A minibinder against a bacterial DinB superfamily protein

The starting binder covers the N-terminal segment of its target, a bacterial DinB superfamily protein. This surface is a largely hydrophobic helix, with lysines at one end and a more polar loop at the other. The binder has 85 residues and four helices. All structures and binding outcomes here come from computational prediction, and none has been measured in an assay.

Target sequence: MKIKWIVVLAFLFSLNISNSQNNQLPYYEISEYPSEYNEGTVVARMIDGLGFRYYWATEGLRDEDLAFKPSEGGRTTSETIDHIYGLTKTIINSALKKPNMATEEAEMTFAEKRAKTLNLLKQAADIFRKSDDLSEFTMVFVRGENTTEYPFWNQINGPISDALWHVGQVITHRRTSGNPFNSKVSVLQGKVRD

Starting binder: QKISEDEFKSLLEAIVLAYIKENPDGEDDDEFIEEFEQNGRAAGRLNAQQAEEARRAMKNVFKNRDNPEEALDLLADLMASIMFQ

In silico complex, binder last:
């Protein structure tokens, strides 16, 4: 039998189907090493590490975990997750060359926000991974008629690093609320150990 | 990126009809059925029972090679019911 039929049948079964099959989330593990070390692959790998940590920090959170507040003046875990989503929007907007500005968004459940955060991180990582010039991805903020722009450098110390810090808070807070995350997660290896 | 149920059915029917047109004698039919089943199982889209039903449905299409439309509709309906659950 001609090899084209093997390829065509593999393609048929690989298709993403609509109406409820969009439930495989990225970052259950970190993918294979890139073939090269360059500015795009290095930054993309940092975002992959963030996505992997976020995946496991948020996996299996209960309503009581989301409501947990470490101090009277502190954020709830849910509010920390909201903040990570906002940082993720700043990352993807640079990748898409879009400004950060106030927009009206529909309310999301925790599950919807988690899925969107993971998918946006993956999308941003894939865009940066293929880039040969990260300087084209500036951070632009628009407030009314005022525009402020930062170079890509600010993604490194800003949204990417800030999101990592907040993911660490989610991990600590869920341990405190009685639902510690999977102890077999290896952030060094980017996978769940057997 | 994502396809609808009707788009999936149309694509499956087009693939099978194109195969029949290129293979009028059916020499490769058993291999084609085997690859269809293997790809569905490897992709995690078919369990063992679903793979057996898919095999039967595809054999029925090939048994009706000269006028396959009814058998092909049955195959497409079966596969869509599996894929879109």
């Amino acid at each position: 039998m001609k090899i084209k039929w093997i390829v065509v049948l593999a393609f048929l079964f690989s298709l993403n189907i609509s109406n409820s099959q969009n439930n495989q989330l990225p970052y259950y593990e970190i993918s294979e090493y890139p073939s090269e070390y360059n500015e795009g692959t290095v930054v993309a790998r940092m975002i992959d590490g963030l996505g992997f940590r976020y995946y496991w920090a948020t996996e299996g959170l209960r309503d009581e975990d989301l409501a947990f507040k470490p101090s009277e003046g502190g954020r709830t875990t849910s509010e920390t997750i909201d903040h990570i989503y906002g940082l993720t929007k700043t990352i993807i907007n640079s990748a898409l060359k879009k400004p950060n500005m106030a927009t009206e968004e529909a309310e999301m459940t925790f599950a919807e926000k988690r899925a969107k955060t993971l998918n946006l991180l993956k999308q941003a990582a894939d865009i940066f991974r293929k880039s040969d010039d990260l300087s084209e991805f500036t951070m632009v903020f628009v407030r009314g008629e005022n525009t402020t722009e930062y170079p890509f450098w600010n993604q490194i110390n800003g949204p990417i690093s800030d999101a990592l810090w907040h993911v660490g808070q989610v991990i600590t807070h869920r341990r405190t609320s009685g639902n510690p995350f999977n102890s077999k997660v290896s952030v060094l290896q980017g996978k769940v150990r057997d | 990126q994502k396809i609808s149920e009707d788009e999936f059915k149309s694509l499956l029917e087009a693939i099978v009809l194109a195969y029949i047109k290129e293979n009028p004698d059916g020499e490769d039919d058993d291999e084609f059925i085997e690859e269809f089943e293997q790809n569905g199982r490897a992709a995690g889209r078919l369990n063992a029972q679903q793979a057996e039903e898919a095999r039967r449905a595809m054999k029925n299409v090939f048994k009706n090679r000269d006028n396959p439309e009814e058998a092909l509709d049955l195959l497409a309906d079966l596969m869509a019911s599996i894929m879109f659950q």

Binder helix 1 lies against target W5, V8 and L12, while helix 2 covers target M1, I6, L9 and F13. Binder E22 forms a salt bridge with target K4, and binder I3 pairs its backbone with target N16 and S18. Each step mutates the current lead, meaning the best design so far.

Step 1. Q to S at position 49 probably leaves predicted affinity level with the starting design. This site in binder helix 3 has no stable contact with the target as either residue, so exchanging one polar side chain for another appears to matter little. The mutation is not kept.

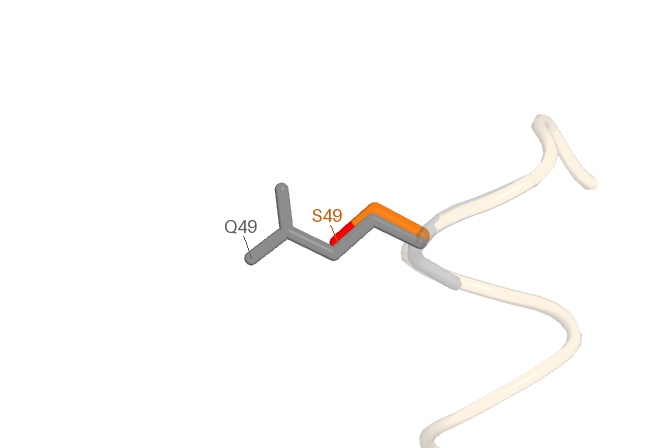
Q to S at position 49, with the old side chain gray and the new one orange; target residues, blue in these close-ups, are too distant to appear here. Throughout, dashed lines are the polar contacts of just the one model drawn; the discussion ignores those that don't recur across predictions.

Step 2. The computed reading on Q to S at position 1 is probably no real difference. The terminal glutamine only grazes target N16, and serine makes no lasting contact. Binder K2 picks up target I17 without evident benefit, and the current lead stands.

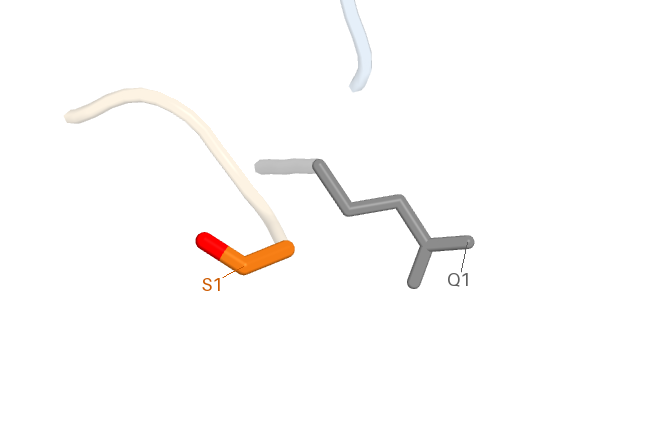
Q to S at position 1, with no target residue near enough to draw.

Step 3. Combining F to Y at position 8, E to W at 22, F to Y at 32 and E to L at 35 is predicted to weaken the interaction. Both phenylalanines lie on nonpolar surface, F8 on target L12 and F32 on target M1, W5 and L9, where added hydroxyls may be costly to bury. Tryptophan also cannot keep the salt bridge to target K4. The variant has no reliable pose, so these causes remain inferences, and it is set aside.

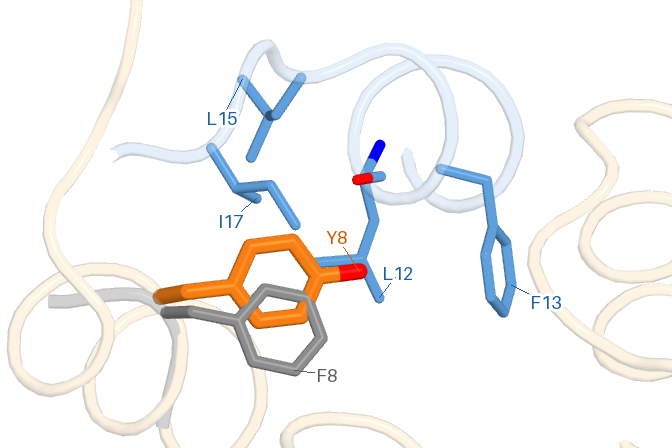
F to Y at position 8, with target L12, F13, L15 and I17.

Step 4. With Q to S at position 1, F to I at 8, I to M at 15 and G to L at 40, predicted affinity probably sinks below the current lead, which is retained. Binder F8 and I15 share target L12, I15 also meets V8, and G40 just reaches target F13. The replacements at these three sites are hydrophobic, yet the variant cannot be placed with confidence. Shape may therefore matter as well as oiliness, though no single mutation can be blamed.

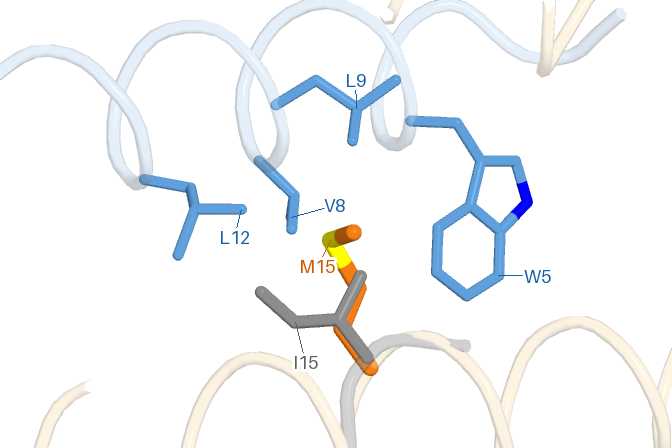
I to M at position 15, with target W5, V8, L9 and L12.

Step 5. For L to K at position 11, F to I at 36, N to S at 39 and M to V at 83, the prediction is a probable loss in affinity. Lysine puts a charge where leucine rests against target L12, and the other mutations shorten three side chains around target F13. Poorer hydrophobic cover is a plausible cause, but no dependable bound structure emerges to confirm it. None is kept.

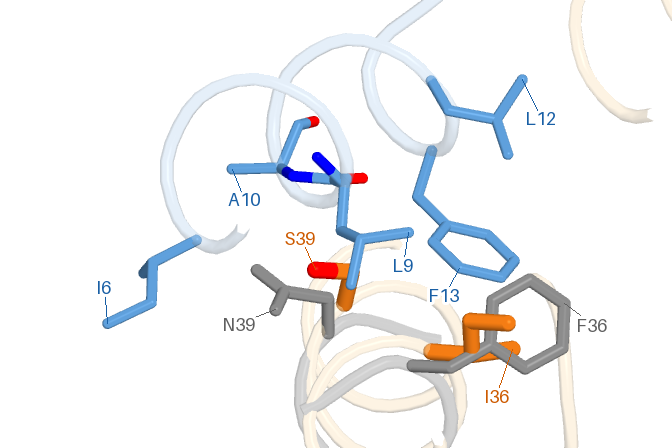
N to S at position 39 and F to I at 36, with target I6, L9, A10, L12 and F13.

Step 6. Together, L to E at position 11, A to M at 18, N to S at 39 and F to M at 84 weaken the modelled interaction and are dropped. The original residues touch target L12, W5, F13 and I17 respectively, and the variant's placement is uncertain. Both charges at position 11 have now accompanied a loss, which suggests a nonpolar preference, although neither is tested alone.

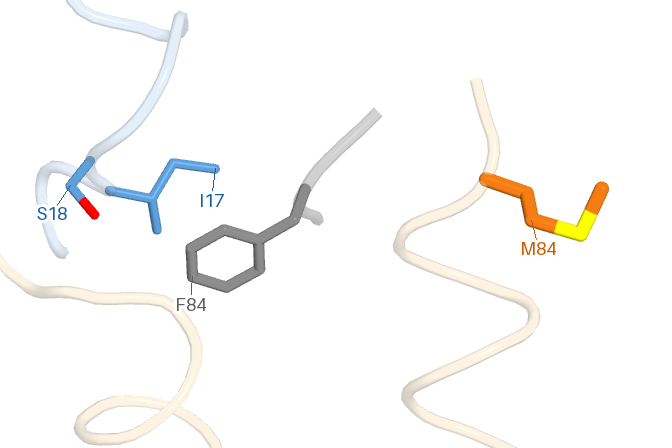
F to M at position 84, with target I17 and S18.

Step 7. After K to P at position 2, predicted affinity probably stays level with the current lead. Lysine lies against target N16 and S18, whereas proline meets I17 and S18 as the binder shifts. The loop seems to accept a rigid, uncharged residue by trading one neighbour for another. The current lead is unchanged.

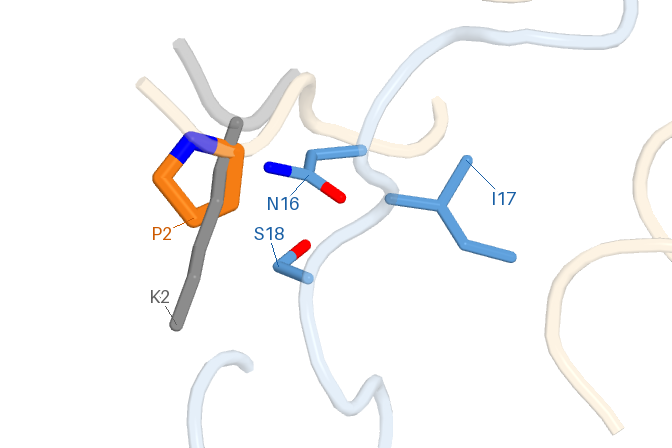
K to P at position 2, with target N16, I17 and S18.

Step 8. The computed verdict on D to E at position 28, E to Q at 35, N to A at 39 and D to K at 66 is probably no real difference. Binder positions 28, 31 and 35 release target M1, and the salt bridge to target K4 disappears. In exchange, Q35 hydrogen-bonds to the backbone of target I6, and binder L12 meets target L12. A39 still touches target L9 and F13, while position 66 stays out of contact. Gains and losses may cancel, and the set is not adopted.

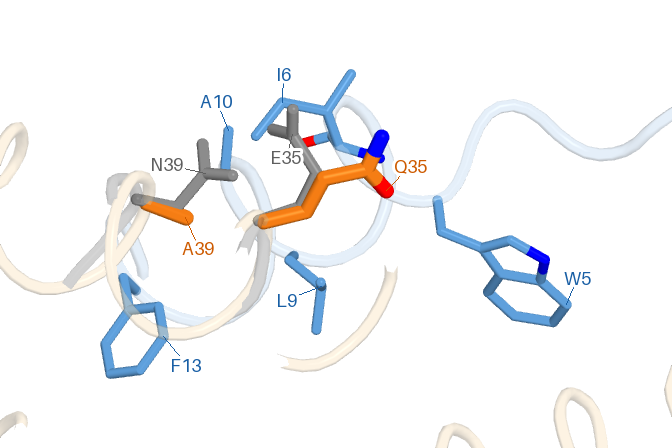
N to A at position 39 and E to Q at 35, with target W5, I6, L9, A10 and F13.

Step 9. The combination of K to P at position 2, F to W at 8, E to Q at 35 and E to D at 53 greatly strengthens the predicted interaction and becomes the current lead. W8 keeps phenylalanine's contact with target L12 and, having a ring NH, also hydrogen-bonds to that residue's backbone. Q35 bonds to the backbone of target I6. Binder helix 3 now engages: D53 touches target A111, Q50 bonds to the backbone of target N23, and R56 forms a salt bridge with target D63. P2 only brushes target N16, and binder I3 loses its backbone pairing with S18. Since P2 and Q35 have appeared in neutral variants, W8 and D53 are the likelier contributors, but neither is isolated.

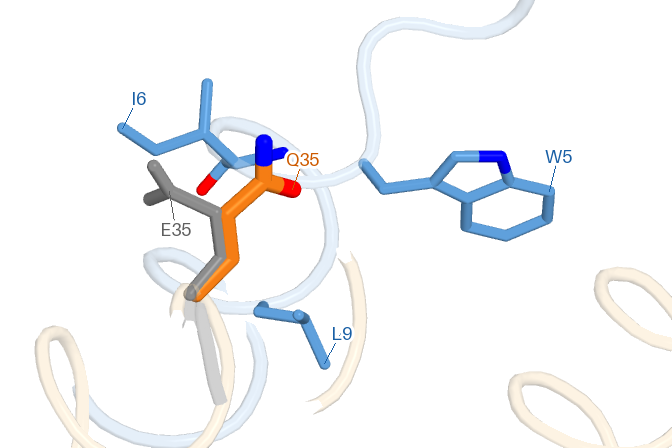
E to Q at position 35, with target W5, I6 and L9.

Step 10. With L to F at position 75, predicted affinity probably falls far below the current lead, so leucine stays. L75, in helix 4, bonds to target E112 through its backbone, which phenylalanine could in principle also do. That contact does not explain the loss. The variant has no trustworthy pose, perhaps because the ring disturbs the binder's own packing.

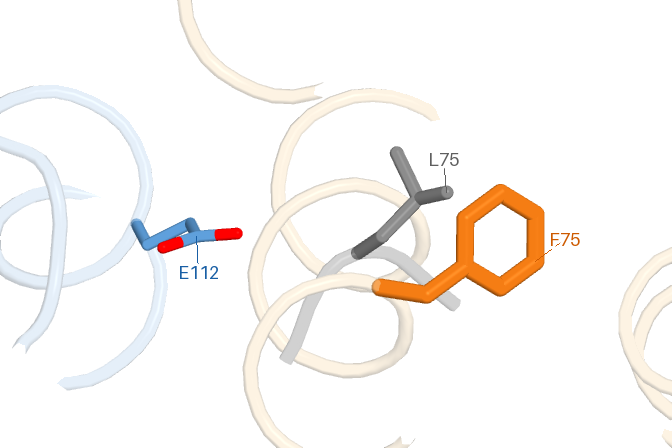
L to F at position 75, with target E112.

Step 11. The reading on L to E at position 12, A to G at 18, Y to F at 19 and F to W at 32 is probably a large loss in predicted affinity. Binder L12 contacts target L12, and the other three surround target W5, with F32 also reaching L9. A charge on nonpolar surface, a helix-loosening glycine or a reshaped pocket could each be responsible. The new contacts cannot be assigned reliably, and the set is discarded.

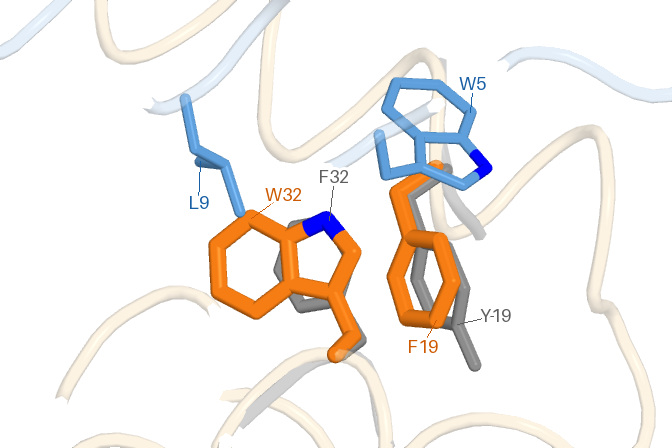
F to W at position 32 and Y to F at 19, with target W5 and L9.

Step 12. E to S at position 5 greatly strengthens the modelled interaction and joins the current lead. Glutamate has no stable partner on the target, whereas serine hydrogen-bonds to target N23. Binder I3 regains its backbone pairing with target S18, and binder A80 and S81 settle against target N23 and L25. The bonds from Q50 to target N23 and from S81 to target N119 lapse, as does M83's contact with target I17. A short, neutral side chain plausibly lets this target loop seat more closely.

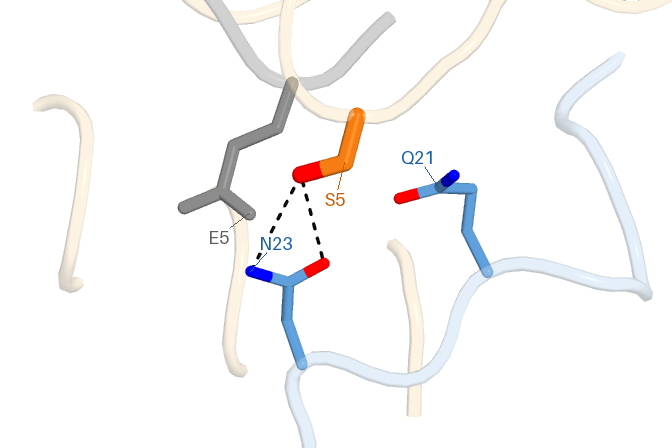
E to S at position 5, with target Q21 and N23.

Step 13. L to I at position 46 probably takes predicted affinity far below the current lead and is not kept. This loop leucine only skims target F13, and isoleucine holds no contact. Binder M83 regains target I17, while Q85 leaves target Q24. These small changes do not account for so large an effect; branching nearer the backbone may strain the binder's loop.

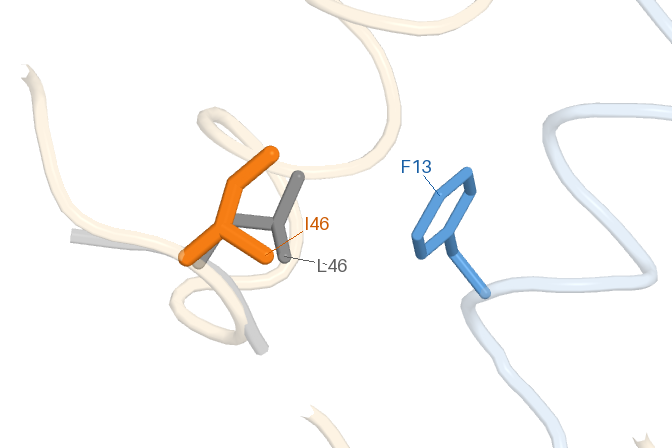
L to I at position 46, with target F13.

Step 14. For W to F at position 8, E to Q at 22, D to E at 53 and L to P at 74, the prediction is probably a large loss in affinity. The mutations remove the hydrogen-bond donor facing target L12 and the charge that pairs with target K2 and K4, and lengthen the side chain beside target A111. Proline may also break helix 4 where L74 meets target M108 and E112. No convincing pose results, the causes cannot be separated, and the current lead stands.

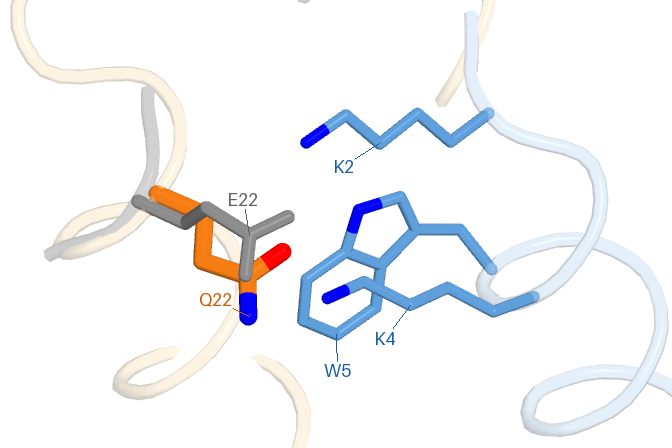
E to Q at position 22, with target K2, K4 and W5.

Step 15. N to W at position 39 leaves the predicted strength of the interaction about the same and is not adopted. Tryptophan keeps asparagine's contacts with target L9, A10 and F13 and adds I6. Elsewhere, binder K63 gains a salt bridge with target E107, and Q85 loses target Q24. The position seems to have room for bulk without rewarding it.

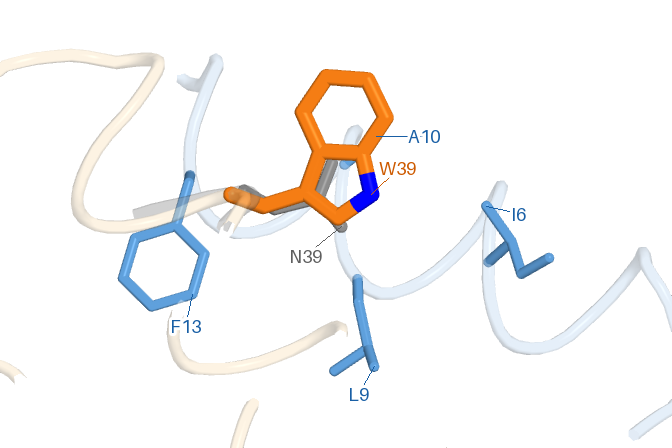
N to W at position 39, with target I6, L9, A10 and F13.

The best design is that of step 12, which carries P2, S5, W8, Q35 and D53. It is predicted to bind far better than the start, with a confidently modelled interface.

Final binder: QPISSDEWKSLLEAIVLAYIKENPDGEDDDEFIEQFEQNGRAAGRLNAQQAEDARRAMKNVFKNRDNPEEALDLLADLMASIMFQ

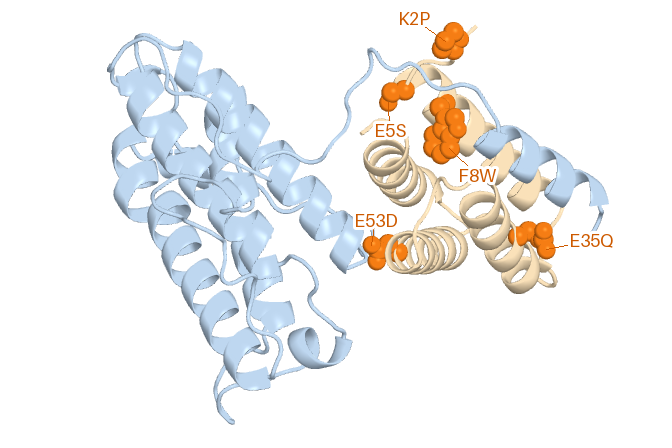
The final complex, with the target pale blue, the binder pale orange and side chains that differ from the start as orange spheres.

The predictions favor a nonpolar cradle for the target's N-terminal helix: binder A18, Y19 and F32 around target W5, binder L11, L12 and I15 around target L12, and binder F36, M79 and M83 against target F13. They favor polar partners along its edges: tryptophan at 8 for the backbone of target L12, glutamate at 22 for target K2 and K4, and serine at 5 for target N23, the only gain traced to a single mutation. The favored designs also reach a second patch, with binder D53, R56 and L74 against target A111, D63 and E112. Binder positions 1, 2, 39 and 49 appear tolerant. The predictions argue against phenylalanine at 75 and isoleucine at 46 and, less certainly because they come in groups, against charges at 11 or 12 and new glycines or prolines within the contacting helices.